The chemical problem at this site is how to cover a largely hydrophobic, helical surface that also carries charged and polar side chains. A binder has to bury the greasy parts without stranding a charge away from water. The target is a MAGE domain-containing protein from a Thermoprotei archaeon, and the binder is a 65-residue minibinder. Every structure and binding effect described here is a computational prediction, with nothing measured.

Target sequence: MPRGARKDPRLRRALRLLLLRGRSRPGVKGSELRKILGSDYNKVLMELNGKLSKLGLRVKAVLKRGEEVELEDKEKLEDAWIGIVLSEELVEEDLRSVGWRIDDLAVLASTIVLALSLGGKVSRKNIVELLRTKIPEWRIDVALDRFIKAGYLFEGEKDLIELGWRTYMEVDVEKLIKMLSYRPSKNQSA

Starting binder: SSEYREELYREFEEIAENGADEEELRRFREKYGISEEVAAMALVAFMSGMNRELVEAMLYVFSPR

The two are predicted to dock like this:
Amino acid sequence: MPRGARKDPRLRRALRLLLLRGRSRPGVKGSELRKILGSDYNKVLMELNGKLSKLGLRVKAVLKRGEEVELEDKEKLEDAWIGIVLSEELVEEDLRSVGWRIDDLAVLASTIVLALSLGGKVSRKNIVELLRTKIPEWRIDVALDRFIKAGYLFEGEKDLIELGWRTYMEVDVEKLIKMLSYRPSKNQSA
Amino acid sequence: SSEYREELYREFEEIAENGADEEELRRFREKYGISEEVAAMALVAFMSGMNRELVEAMLYVFSPR
């Protein structure tokens, strides 16, 4: 087993980049990672992928239209959007293939906007308060659980919901944050 | 109906693509019974590049439909 006494600083930097910049865009472009990590950035990503696998996670790279790119393919990787995804709970459902009900889609869209307007996290209570006059609470809860399982949402501590990896891959979060910073948000406890 | 949802989204999309004029938004909200808060949320969703199904769902569910 390799020793962890001296950690590769590029490995930590890759992890931070993939986790932090996912807030502002669908992932990190491979060309950007090359500029920051060096010409062998794909080997850094492969090592990160190996360590993440112990946690049920993996590094995923996709081109604009969803084609997955191997981390060994440096040419395609430069044009790819790269993120961290669940490896054990890959849900094959997506918005196009499963035929999500319109009420479920409204729950997802509302949750995304609310979470970003509140600094990245939103409680189930806040989501229910917005939607319960239109969608029964039990359906809101079921939808949230399904979107969490599907990777669009992530439930952290204290019943707080955050955006999941699939949302970061499909939504321009950076643009959304900029728009929200120009608007007075409705005051809600965070 | 699918015709109602199509009209709702197309009218919203045109307003959003053309600068989200306040008077046009107000008329849209009154026509479809959508609150100012929901319209603002949908506009943010649209400008962020959320796919049509998500934006349409938000608008439709919060209409009187």

The binder makes most of its contacts through helices 3 and 4 and the adjoining loops. All mutations are in the binder, and each step is compared with the parent sequence, meaning the best design so far.

## Step 1: V44I

Binder V44, in helix 3, rests against target L180 and R183. The takeaway for V44I is that predicted binding holds steady. Isoleucine keeps target L180 and trades R183 for L176, so the extra carbon seems to shift the packing without improving it. The parent sequence keeps valine.

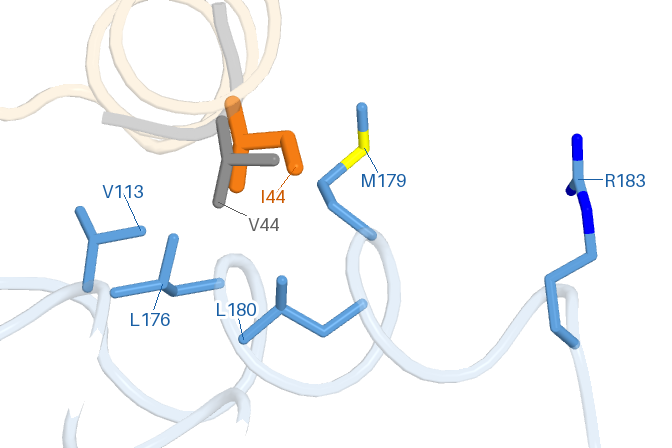
V44I near target L176, L180 and R183, with the old side chain in gray, the new one in orange and target residues in blue. In every panel, a dashed line is a polar contact in that particular model; a bond that most other predictions lack is treated as absent in the text.

## Step 2: N51A+M58L

Binder N51, in the loop before helix 4, only grazes target L95 and E170, while M58, within that helix, lies against target A109. In the N51A+M58L variant, the modelled hold on the target is far stronger, and this becomes the parent sequence.

A51 now meets target V91, and L58 meets target S110. Removing a polar amide beside hydrophobic residues may help, as may leucine's lower flexibility, but the two contributions cannot be separated.

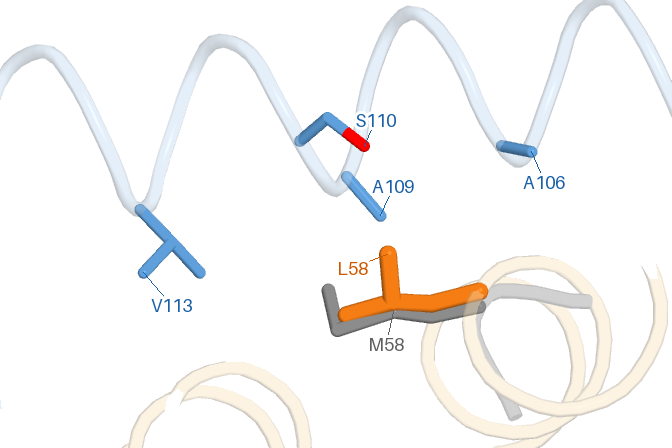
M58L with target A106, A109, S110 and V113.

## Step 3: Y60N

Binder Y60, in helix 4, covers target I102. With Y60N, predicted binding drops sharply, and the mutation is discarded. The variant has no reliable modelled pose. A short polar amide is probably a poor substitute for an aromatic ring over isoleucine, and asparagine is also less comfortable in a helix.

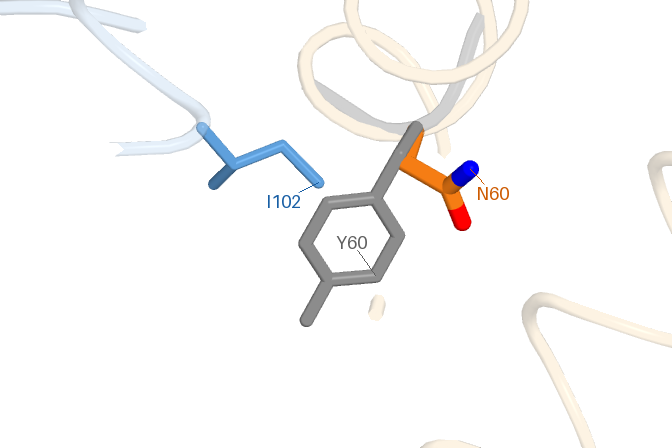
Y60N beside target I102.

## Step 4: R5Y+A57M

Binder R5, in helix 1, touches target I102, and A57, in helix 4, sits among target I102, L105 and A106. Consider R5Y+A57M: relative to the parent sequence, the computed affinity is much lower, so neither is kept.

No convincing complex emerges. Methionine may overfill a space that suits alanine's lone methyl group, although R5Y could also be responsible.

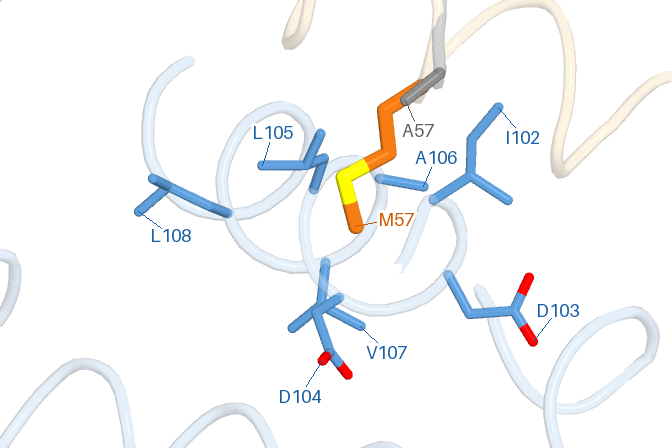
A57M laid onto the earlier design's pose, near target I102, L105 and A106.

## Step 5: A57I+L58F+V61A

All three positions lie in binder helix 4. A57 contacts target I102, L105 and A106, L58 contacts target S110, and V61 contacts target A106, K134 and I135. The prediction for A57I+L58F+V61A is a large loss of affinity, and the parent sequence stands.

The binding arrangement is uncertain. Enlarging two side chains while shrinking a third could create both crowding and a cavity, even though every replacement is hydrophobic.

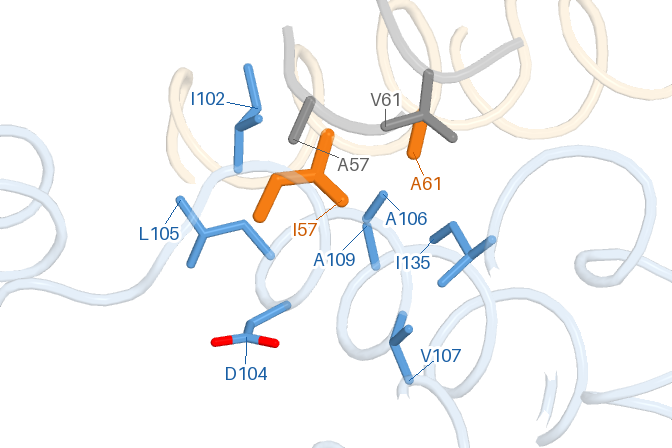
V61A and A57I laid onto the earlier design's pose, near target I102, L105, A106 and I135.

## Step 6: A40N+M47N+E53R

In binder helix 3, A40 has no consistent partner and M47 touches target M179. Binder E53, in helix 4, lies against target E92 and R96. If A40N+M47N+E53R is made, the binder is expected to bind better, and all three are carried forward.

N40 still has no steady contact. N47 keeps target M179 and adds a backbone hydrogen bond with target K175, while R53 retains the glutamate's neighbours. Binder R52 gains a backbone hydrogen bond with target E92, and L58 loosens from target S110. The new hydrogen bonds or the removal of an acid beside target E92 could explain the gain.

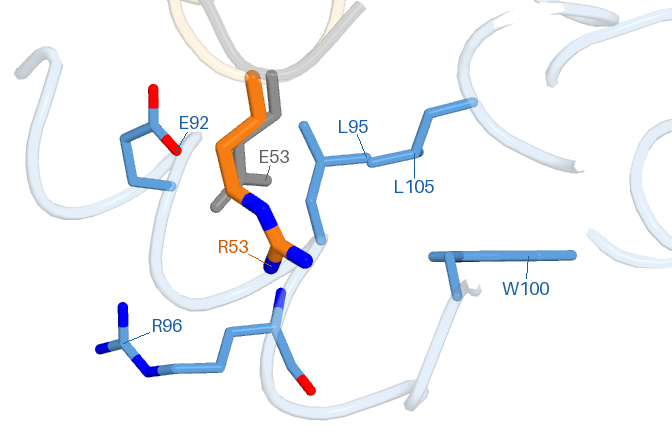
E53R with target E92, L95 and R96.

## Step 7: M41L+L58M

Binder M41, in helix 3, reaches target S110, V113 and L130, whereas L58 now only brushes target A106, A109 and S110. The upshot of M41L+L58M is that predicted binding deteriorates badly, and the pair is dropped.

There is no dependable pose to inspect. Branched leucine may fit poorly where flexible methionine reaches in, but this step also undoes half of step 2, so either mutation could be costly.

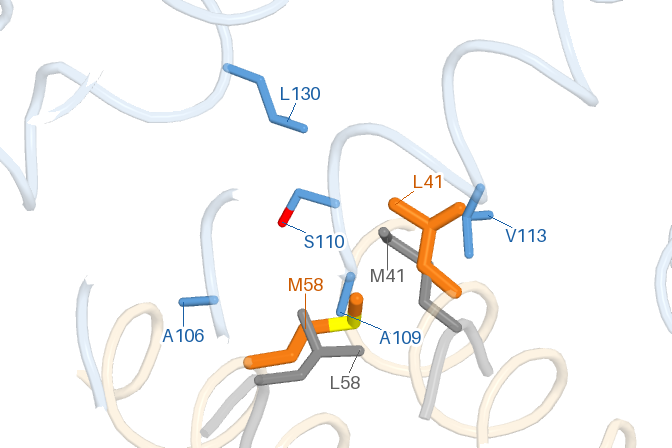
M41L and L58M with target A109, S110, V113 and L130.

## Step 8: F62M

Binder F62, in helix 4, nestles against target L130, L131 and K134. In the F62M variant, the computed hold on the target is essentially unchanged, and the parent sequence keeps phenylalanine.

M62 retains only target K134. Binder M41 picks up target L114, and V61 swaps target K134 for I102. Binder V44 leaves target L176, and N47 loses its hydrogen bond. These shifts may roughly cancel, suggesting that the ring is dispensable.

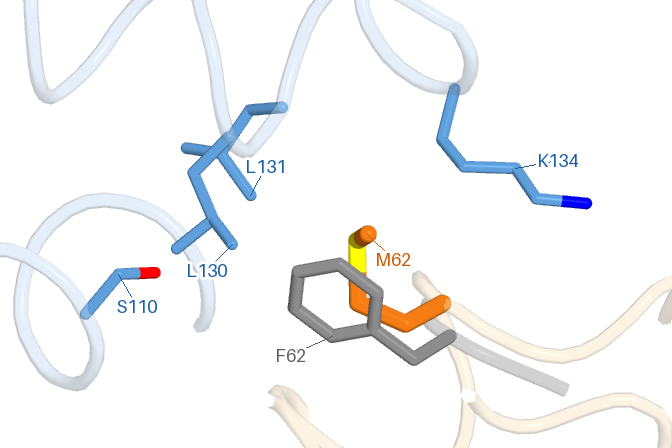
F62M with target L130, L131 and K134.

## Step 9: N47H+R53K

Binder N47 has its backbone hydrogen bond with target K175 and touches target M179, while R53 lies against target E92 and R96. With N47H+R53K, predicted binding goes down, so neither mutation stays.

Both replacements keep the same partners, but the charge of K53 sits close to target R96. Lysine's more concentrated charge may be harder to accommodate there than arginine's, although a cost from histidine cannot be excluded.

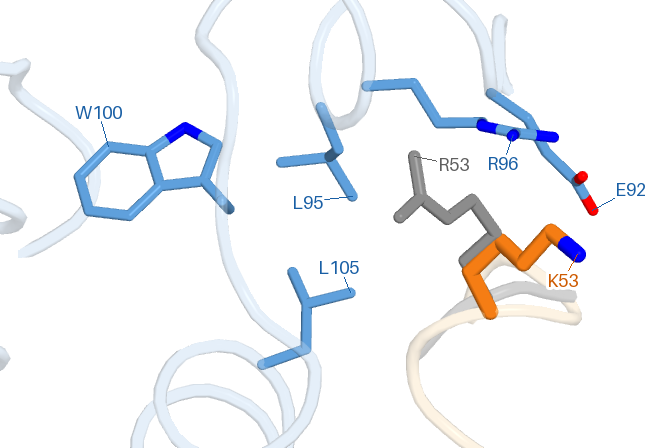
R53K with target E92, R96 and W100.

## Step 10: R53Y

Now consider R53Y alone, which replaces the binder arginine lying against target E92 and R96. The modelled affinity is lowered, and arginine remains.

Y53 instead settles against target L90, L95 and L105. Binder M41 gains target L114 and L58 regains target S110, but V44 loses target L176, Y54's future site aside, L54 loses target L108 and R52 loses its hydrogen bond. The added hydrophobic contact apparently does not repay what is disturbed around it.

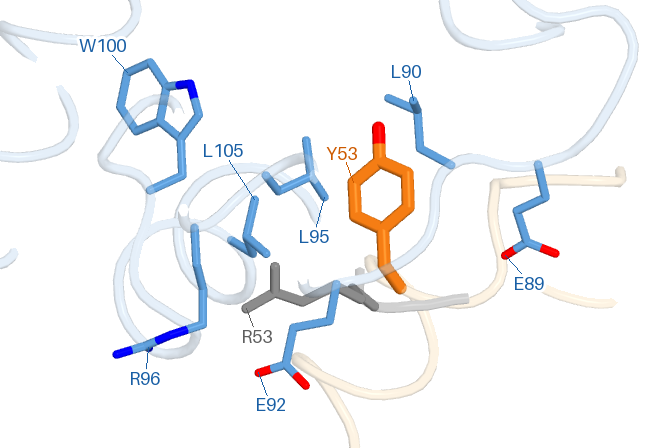
R53Y with target L90, E92, L95, R96 and L105.

## Step 11: S48D

Binder S48, in helix 3, sits against target L176. S48D comes back with a steep fall in predicted affinity and is set aside. The complex cannot be modelled with confidence. Pressing a carboxylate against leucine probably costs it its water, and nearby target E170 and D172 may add repulsion.

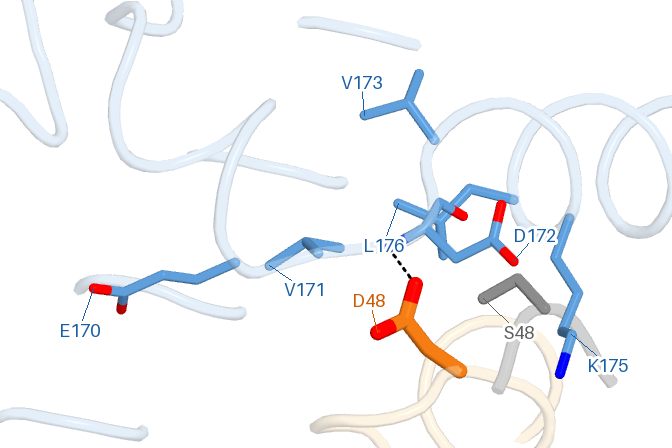
S48D with target E170, D172, K175 and L176.

## Step 12: A51K+A57M

Binder A51 lightly touches target V91, E92 and L95, while A57 occupies its spot among target I102, L105 and A106. If A51K+A57M is made, the binder is predicted to bind far worse, so both alanines stay.

No trustworthy pose results. A57M has now accompanied a large loss with two different partners, which strengthens the suspicion of crowding without clearing the lysine.

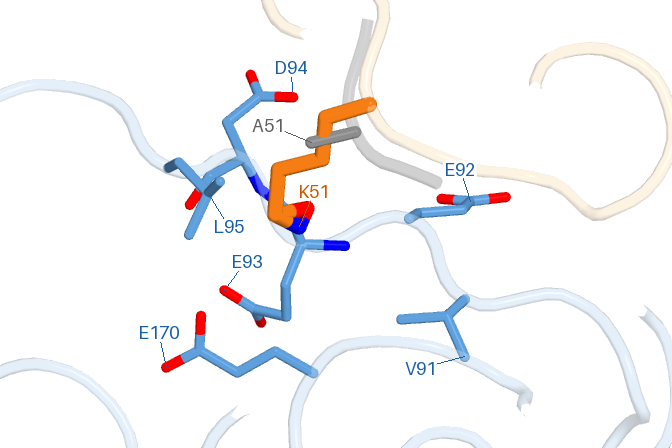
A51K with target V91, E92, L95 and E170.

## Step 13: L54Y

Binder L54, in helix 4, contacts target L105, L108 and A109. The takeaway for L54Y is that predicted binding improves, giving a new parent sequence.

Y54 lies against target L108 and A109. Binder M50 trades target I112 for L176, and L58 closes onto target A109 and S110, while the hydrogen bonds of binder N47 and R52 disappear. The broad ring may improve packing across this region enough to outweigh those losses.

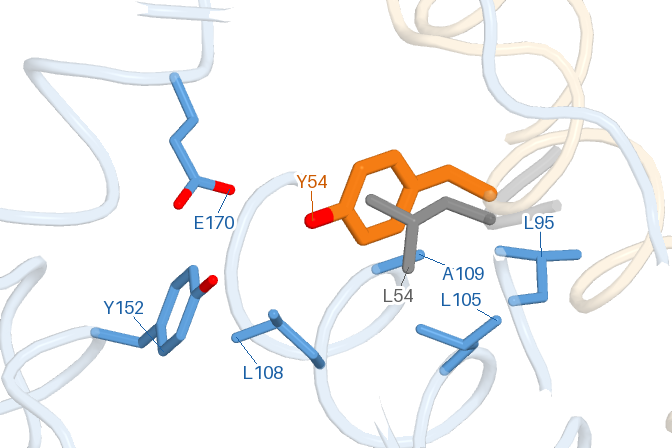
L54Y with target L105, L108, A109 and Y152.

## Step 14: Y60V

Binder Y60 still covers target I102. In the Y60V variant, the predicted hold on the target is much weaker, and tyrosine is retained.

Valine also touches target I102, but binder R65 loses its salt bridge to target D103. Together with Y60N, this suggests that a small side chain is inadequate whether polar or greasy. The ring may both shield the isoleucine and help position the binder's tail.

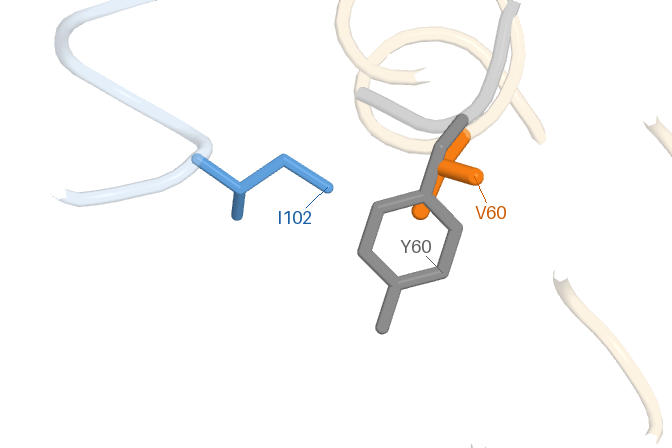
Y60V beside target I102.

## Step 15: A57Q+F62E+R65I

Binder A57 contacts target I102, L105 and A106, and F62 contacts target L130, L131 and K134. Binder R65, in the tail, forms a salt bridge with target D103 and a hydrogen bond to the backbone of target K134. With A57Q+F62E+R65I, computed binding plunges, and the parent sequence is unchanged.

No credible pose is available. Each mutation has a plausible cost: polar bulk in a tight space, a charge against leucines, and removal of an ion pair.

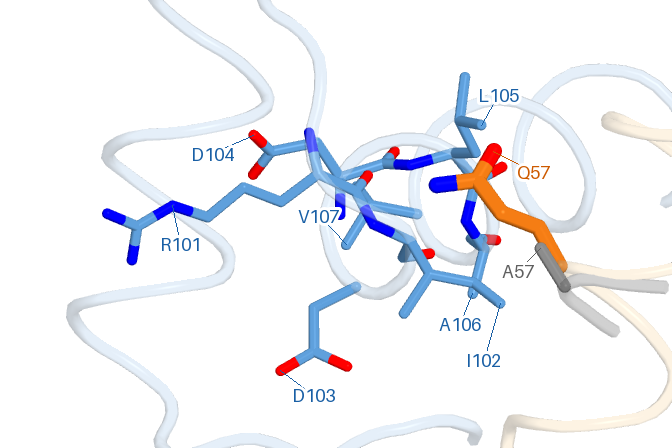
A57Q laid onto the earlier design's pose, near target I102, L105 and A106.

## Step 16: D21E

Binder D21 sits in a loop with no lasting target contact. For D21E, the predicted affinity is neither raised nor lowered appreciably, and aspartate stays. E21 finds no steady partner either, as might be expected from lengthening an acid outside the interface.

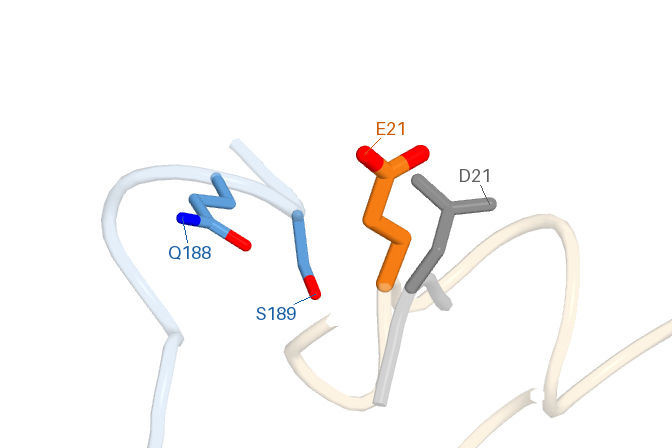
D21E with target Q188 and S189.

## Step 17: S48G+F62M

Binder S48 now touches target K175 and L176, and F62 rests on target L130, L131 and K134. S48G+F62M registers a rise in predicted affinity, and both mutations are kept.

G48 just skims target D172, K175, L176 and M179, while M62 contacts target L131 and K134. Binder V44 trades target L176 for V113, and L58 loses its packing against target A109 and S110. Since F62M was neutral earlier, glycine may be the helpful mutation, perhaps by letting helix 3 settle differently. That earlier test used a different parent sequence, however, and the contacts offer no clear explanation.

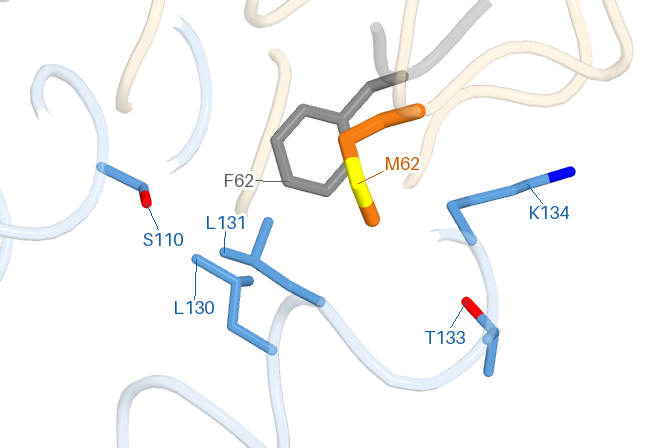
F62M with target L130, L131 and K134.

## What the predictions favor

The best design comes from step 17 and carries A40N+M47N+S48G+N51A+E53R+L54Y+M58L+F62M. It is predicted to bind far better than the starting binder, with a confidently modelled interface.

Final binder: SSEYREELYREFEEIAENGADEEELRRFREKYGISEEVANMALVAFNGGMARRYVEALLYVMSPR

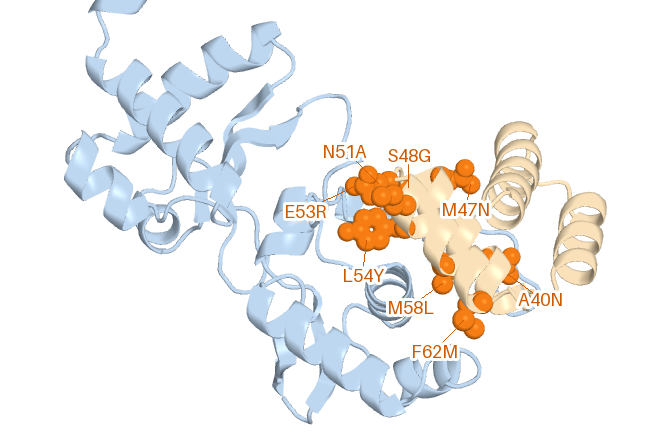
The final complex, with the target in pale blue, the binder in pale orange and side chains that differ from the start as orange spheres.

The predictions favor a closely fitted hydrophobic face on binder helix 4. Tyrosine suits position 54, against target L105, L108 and A109, and position 60, over target I102. Alanine at 57 and valine at 61 complete that face. Every variant with a larger residue at 57 fares far worse, though always alongside other mutations. Position 62 accepts phenylalanine or methionine near target L131 and K134.

Along binder helix 3 and the following loop, M41 covers target V113 and L130, position 44 takes valine or isoleucine against target L180, and M50 spans target A109 and L176. Position 48 appears to want something small and uncharged. Among the polar contacts, arginine is favored at binder position 53, where it finally hydrogen-bonds to the backbone of target L95. In the binder's tail, S63 makes a backbone hydrogen bond with target K134, and R65 pairs with target D103.

The clearest things to avoid in these models are an acid at binder position 48, a small replacement for Y60 and tyrosine at 53, with added bulk at 57 a strong suspect.